The target is an HTH gntR-type domain-containing protein from Phytohabitans rumicis.

Target sequence: MITLGCRTEAPETPMPIPMGYREIAADLRTRIEGGEYKRGEPLPTYRELAALYSVGITTMQRAIRELMFEGLVVGRQGKHLYVTEDAAP

Starting nanobody, numbered sequentially along the chain: QVQLVESGGGLVQAGGSLRLSCAASGSIGSDYVRGWYRQAPGKQRELVAAIISTGDIRYADSVKGRFTLSRDNAKNTVYLQMNSLKPEDTAVYYCNVASLVRYWGQGTQVTVSS

Co-folded model of the target and the binder:
Amino acid sequence: MITLGCRTEAPETPMPIPMGYREIAADLRTRIEGGEYKRGEPLPTYRELAALYSVGITTMQRAIRELMFEGLVVGRQGKHLYVTEDAAP
Amino acid sequence: QVQLVESGGGLVQAGGSLRLSCAASGSIGSDYVRGWYRQAPGKQRELVAAIISTGDIRYADSVKGRFTLSRDNAKNTVYLQMNSLKPEDTAVYYCNVASLVRYWGQGTQVTVSS
């Protein structure tokens, strides 16, 4: 499931203070828009992201779900989460 | 590739109803979000309603109870039923489909007069 030639990696440092799910969604959106996670590539797993933000899985799932409704992230059951690509003009 | 065909916009008096449709051509895959955004003049585009592949639906607070999103998977189409329309609902409404690739419709104008 990892994309070819992709250099997507887990966030390098955990957040020092736990965040609510809306704050996590906003932070992750900023990282995606800033290129830390490339479009079309897998995100870290729920477990890895939860550890990064020092939150439980449920809170992390809620945060990701916000991004799914926004069309920024898509999930495959039993597989990686992916950052969506914008369609070519 | 996916193409989106929007329909159903127009001019309506306050309190009226409109039904927007968005048909997608091509395969979207099994993990997706589909929905509607709107943009009023001078404002940022905002999510109106979206449905993810699990069937879960989210509505903007300003439209809850008045708008209903539904889908017809056989026709690869989503519908936005807009009831009790208010002048503040006036905007261009954009169909959105996202899976590994995100697509936007051209937009359809909805105008609600007093």

Binding was never measured, and every structure and outcome described here is a computed prediction.

## Trial 1: R58E + V101H

Following R58E + V101H, the predicted complex is less stable. In CDR2, position 58 trades its salt bridge to target E66 for one to R65. In CDR3, H101 hydrogen-bonds to target D86 where valine lay against A87. The nanobody shifts, bringing its R34 and L47 to target F69 but drawing its V33 away from M68 and F69. The new contacts apparently fail to repay the lost packing, and the starting design remains the parent.

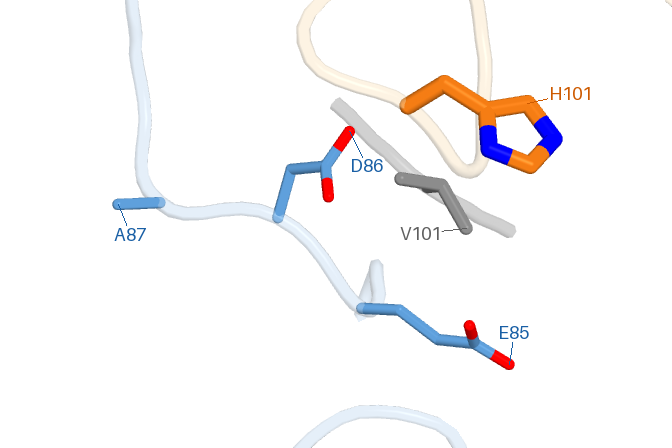
V101H beside target E85, D86 and A87, with the old side chain gray, the new one orange and target residues blue. Each close-up shows one of several predicted models, with close polar atoms joined by dashes; the discussion ignores those that don't recur across predictions.

## Trial 2: S99Y

For S99Y, the predicted consequence for complex formation is a loss. The CDR3 serine only grazes target V74 and T84, yet with tyrosine there is no reliable docking arrangement. The site may lack room for a ring.

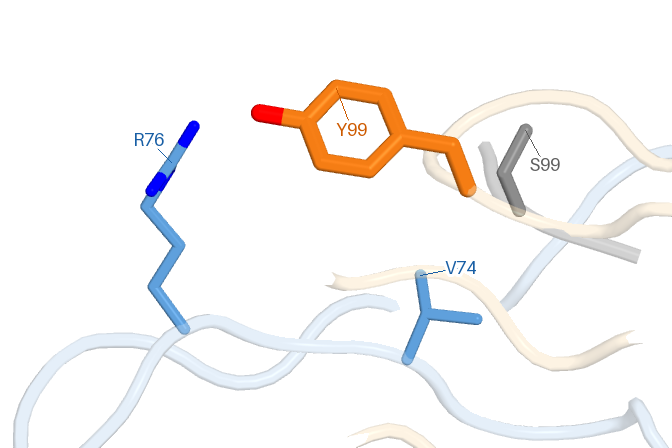
S99Y near target V74 and R76.

## Trial 3: D56F + L100D

With D56F + L100D, predicted affinity falls. F56 in CDR2 still lies against target R65 and F69 but cannot form aspartate's salt bridge to R65. D100 in CDR3 keeps the backbone bond to target E85 and pairs with R76, at the expense of leucine's packing on Y82. Either loss could be responsible.

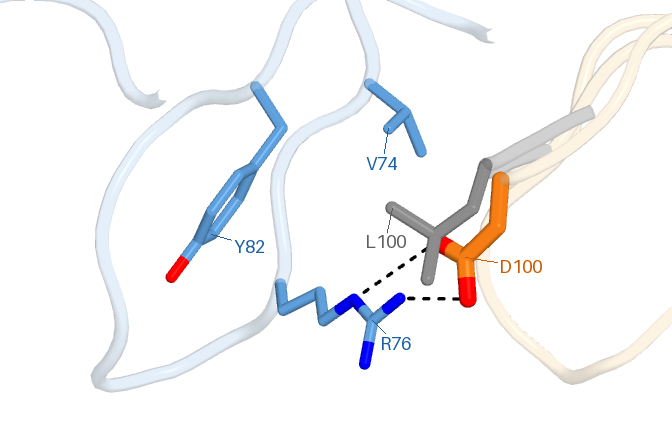
L100D with target V74, R76 and Y82.

## Trial 4: R58H + V101T

Following R58H + V101T, the modelled complex is more stable. H58 stays on target F69 without arginine's salt bridge to E66, and T101 rests on A87 as valine did. Elsewhere, binder A98 leaves target G71, and binder R102 nears the like-charged target R39. These contacts do not explain the gain. The pair is carried forward in the new parent.

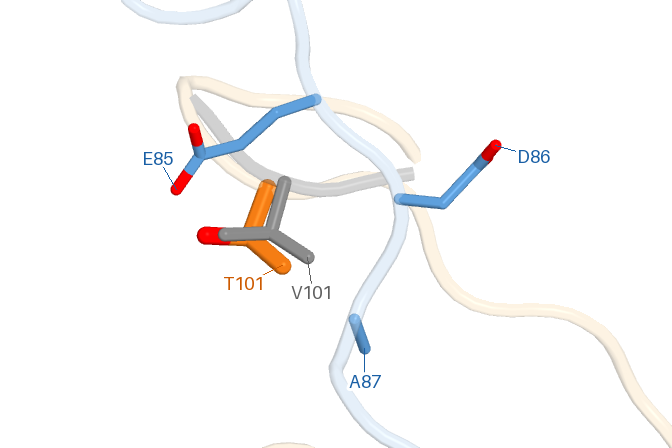
V101T beside target E85, D86 and A87.

## Trial 5: I52L

I52L brings a predicted gain in complex formation. This CDR2 residue sits on the target helix, where isoleucine touches R65, M68 and F69 and leucine touches only M68 and F69. Both are equally large, so leucine's more distant branch point may simply fit this hydrophobic patch better. L52 joins the parent.

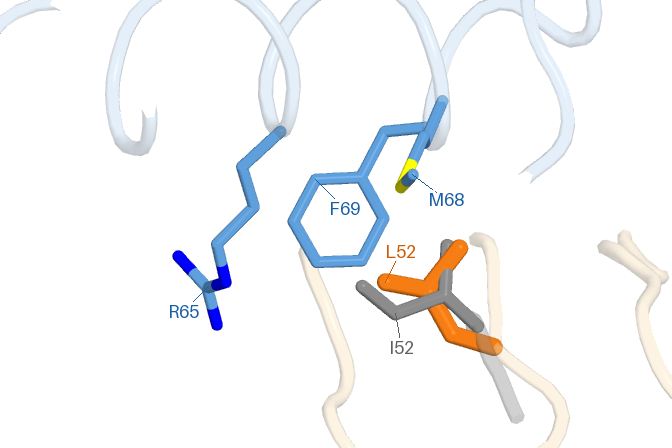
I52L against target R65, M68 and F69.

## Trial 6: V33I + L100V

With V33I + L100V, predicted affinity falls sharply. In CDR1, the larger residue 33 moves from target F69 to M68 and V74, while the shorter residue 100 keeps Y82 but exchanges R76 for G40. The whole nanobody repositions: its D56 no longer packs against the helix, and its R102 loses the hydrogen bond to target E70. Even conservative substitutions, it seems, can disturb distant contacts.

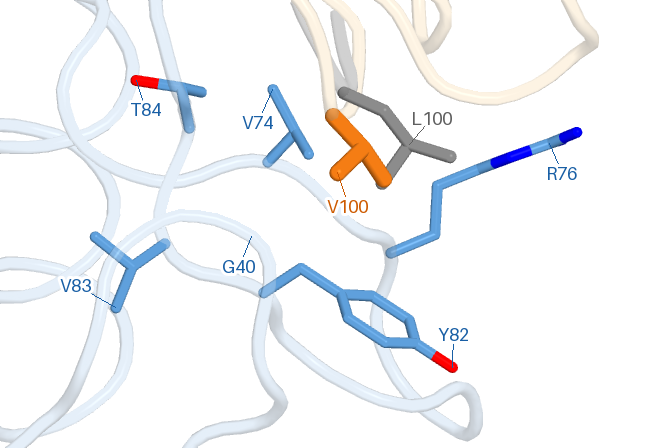
L100V among target G40, V74, R76 and Y82.

## Trial 7: V33T + L100R

Following V33T + L100R, the predicted complex is about equally stable. Threonine, shaped much like valine, stays on target F69 and adds a hydrogen bond to the M68 backbone. R100 leaves target R76 but retains Y82, plausibly through its aliphatic stem, and binder D31 now forms a salt bridge with R76. The added polar contacts bring no net benefit, and the parent is retained.

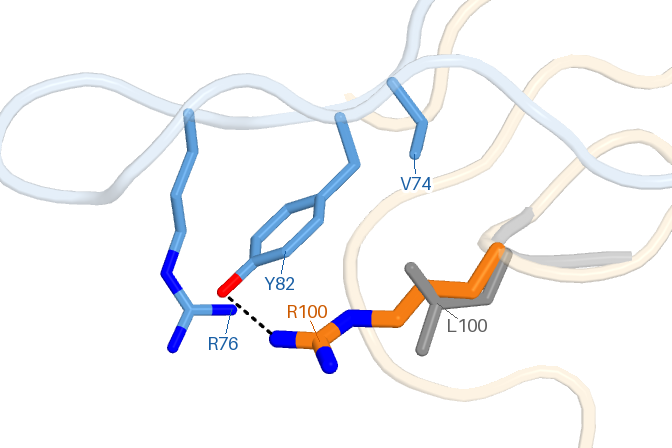
L100R with target V74, R76 and Y82.

## Trial 8: H58G + T101V

H58G + T101V makes essentially no difference to predicted complex formation. Glycine gives up most of histidine's contact with target F69, valine takes threonine's place on A87, and binder S99 gains a hydrogen bond to target T84. The ring at 58 looks dispensable, unless the other changes mask its loss. Neither mutation is kept.

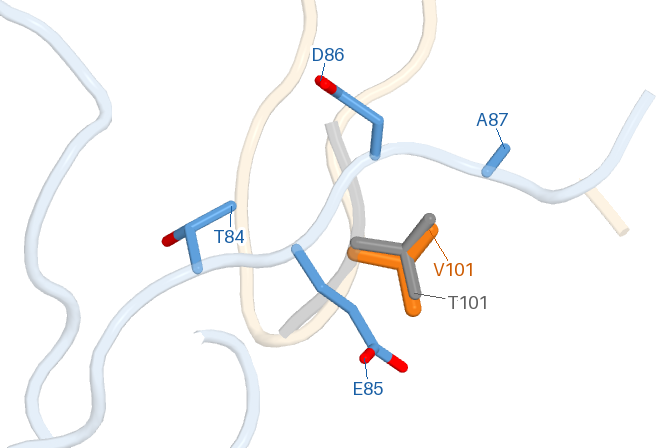
T101V beside target T84, E85, D86 and A87.

## Trial 9: Y32N + D56F

With Y32N + D56F, predicted affinity stays about where it was. Position 32 in CDR1 loses a faint contact with target V74. F56 again packs without the R65 salt bridge, and the bond from binder S99 to target T84 reappears. That salt bridge therefore seems replaceable, which casts suspicion on L100D in trial 3, although the parents differ. The parent is unchanged.

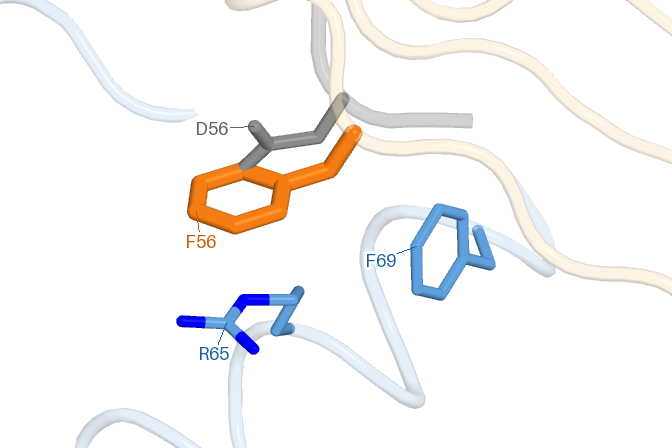
D56F against target R65 and F69.

## Trial 10: R102L

Following R102L, the predicted complex is much less stable. In CDR3, the arginine side chain hydrogen-bonds to the backbone of target E70 and G71, while its main chain pairs with E85 and A87. Leucine removes a possible repulsion from target R39, yet no dependable binding mode remains. Its side chain cannot donate hydrogen bonds, which probably costs the nanobody an anchor at the end of the target helix.

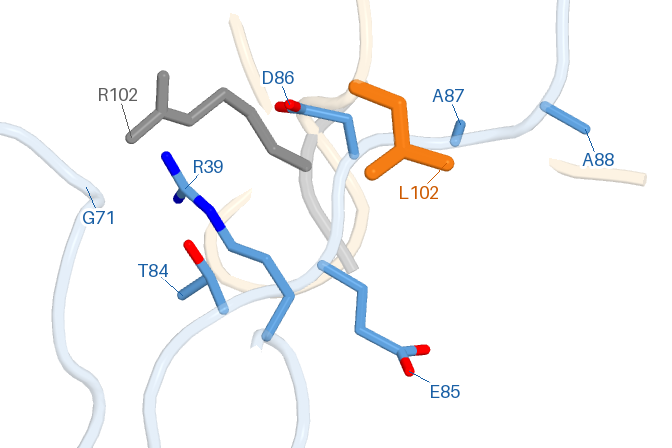
R102L overlaid on the parent's pose, near target R39, G71, E85 and A87.

## Trial 11: T101N

For T101N, the predicted consequence is a large loss. Threonine rests on target A87, whereas the asparagine variant cannot be placed with confidence. Valine and threonine both offer nonpolar surface to that alanine, and a small polar amide may be a poor substitute.

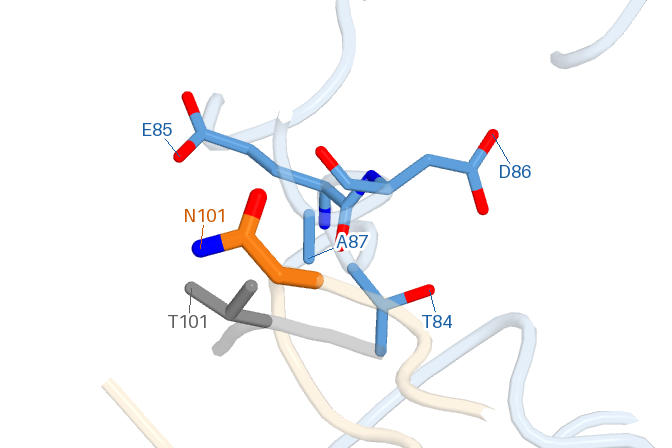
T101N overlaid on the parent's pose, beside target T84, E85, D86 and A87.

## Trial 12: R34M + T101Y

With R34M + T101Y, predicted affinity rises. Neither arginine nor methionine at CDR1 position 34 makes lasting contact with the target. Y101 spreads over target E85 as well as A87, and binder S99 bonds to target T84, as it also does in trials 8 and 9. The broad ring is a plausible source of the gain, but an indirect effect of M34 cannot be excluded. Both enter the parent.

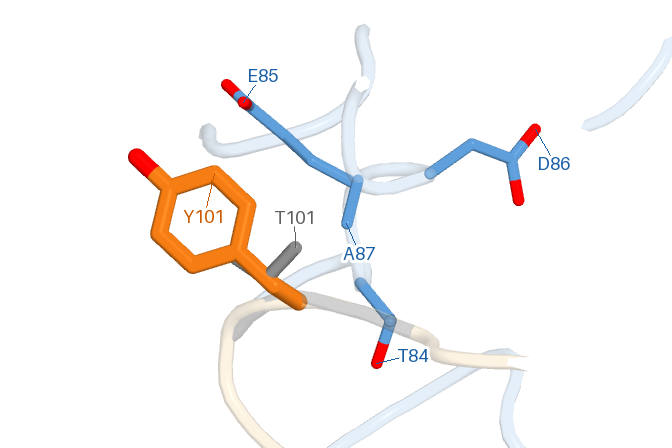
T101Y beside target T84, E85, D86 and A87.

## Trial 13: V33S + Y101T

Following V33S + Y101T, the modelled complex is far less stable, with no trustworthy docked structure. The parent's V33 covers target F69, and its Y101 covers E85 and A87, so both mutations remove packing surface. Earlier parents dock well with T101, which suggests, without isolating it, that serine is too small or too polar at 33.

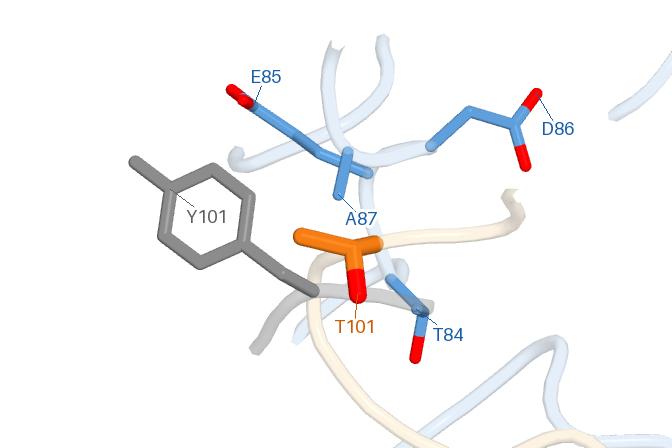
Y101T overlaid on the parent's pose, beside target T84, E85, D86 and A87.

## Trial 14: I57A + R102E

I57A + R102E brings a large predicted loss, and the placement of the nanobody becomes uncertain. I57 in CDR2 only brushes target F69, whereas R102 bonds to the E70 and G71 backbone. Glutamate cannot donate to those carbonyls and would bring negative charge into an acidic region. Given trial 10, it is the likelier cause.

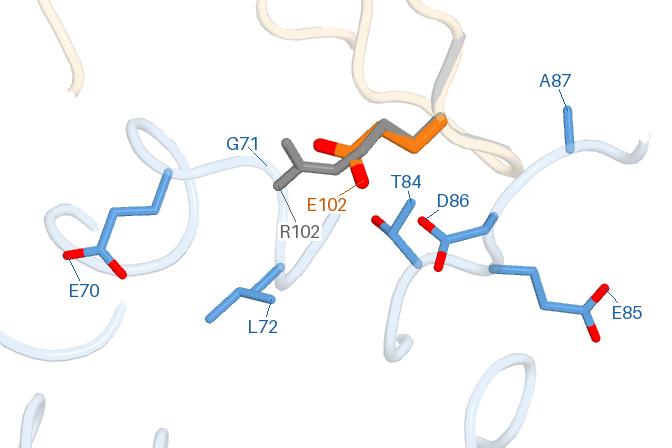
R102E overlaid on the parent's pose, near target E70, G71, E85 and A87.

## Trial 15: H58Y + A98D

With H58Y + A98D, predicted affinity drops steeply, and no convincing arrangement emerges. In the parent, H58 lies on target F69 and A98 in CDR3 fits against G71. A carboxylate pressed against that backbone would be hard to solvate, though the larger ring at 58 may also contribute.

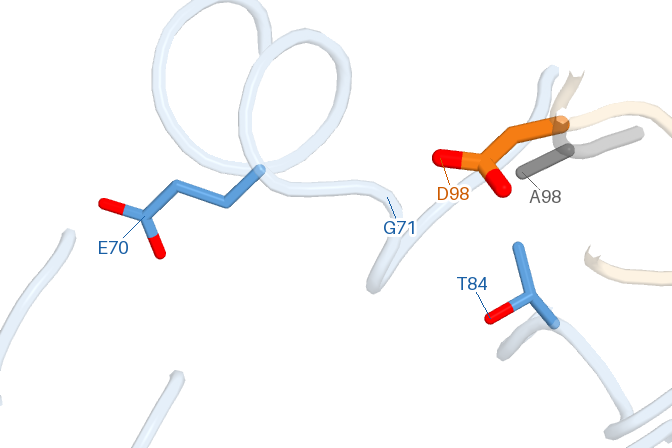
A98D near target E70, G71 and T84.

## Trial 16: D31T

Following D31T, the predicted complex is less stable. The CDR1 aspartate lies against target G75, and threonine adds both packing on V74 and a hydrogen bond to the G75 backbone. The contacts alone do not explain the decline. Negative charge near target R76 may matter more than these additions.

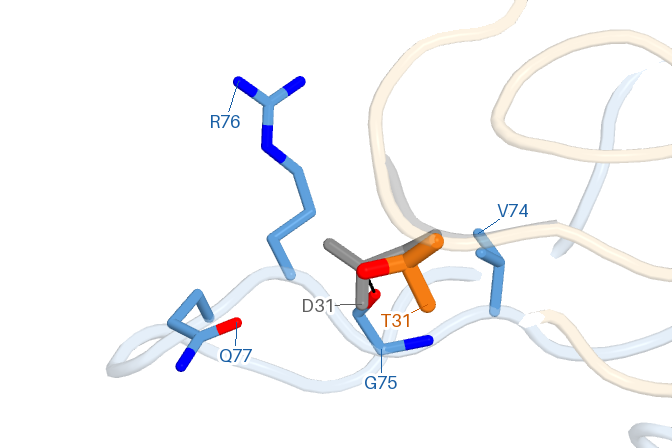
D31T along target V74, G75, R76 and Q77.

## What the target asks of a binder

The best design comes from trial 12 and carries R34M + I52L + R58H + V101Y. It has a confidently modelled interface and is predicted to bind far better than the starting nanobody.

Final sequence: QVQLVESGGGLVQAGGSLRLSCAASGSIGSDYVMGWYRQAPGKQRELVAAILSTGDIHYADSVKGRFTLSRDNAKNTVYLQMNSLKPEDTAVYYCNVASLYRYWGQGTQVTVSS

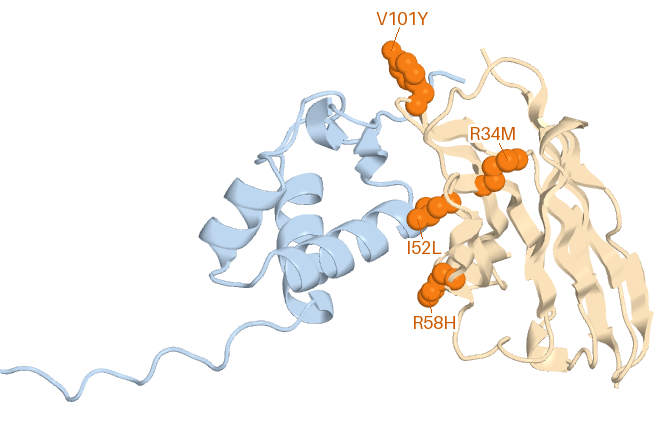
The final complex, with the target pale blue, the binder pale orange and side chains that differ from the start as orange spheres.

At the target helix, the predictions favor close packing around M68 and F69, with leucine at binder position 52 and a valine-sized residue at 33. Binder D56 and H58 border this patch and appear more forgiving. At the helix end, binder R102 and framework Y37 hydrogen-bond to the target backbone, and both replacements tried for the arginine leave the docking uncertain.

Along target T84 to A87, the predictions favor CDR3 backbone pairing through positions 100 and 102, with Y101 and Y103 resting on A87. They also favor small residues at binder 98 and 99, a side chain at 100 that packs on target Y82, and aspartate at 31.

The changes to avoid are bulk at 99, asparagine at 101, loss of R102 and, less certainly, acidic residues at 98 or 100. An extra salt bridge or hydrogen bond is no guarantee of better predicted binding, especially when it displaces existing packing.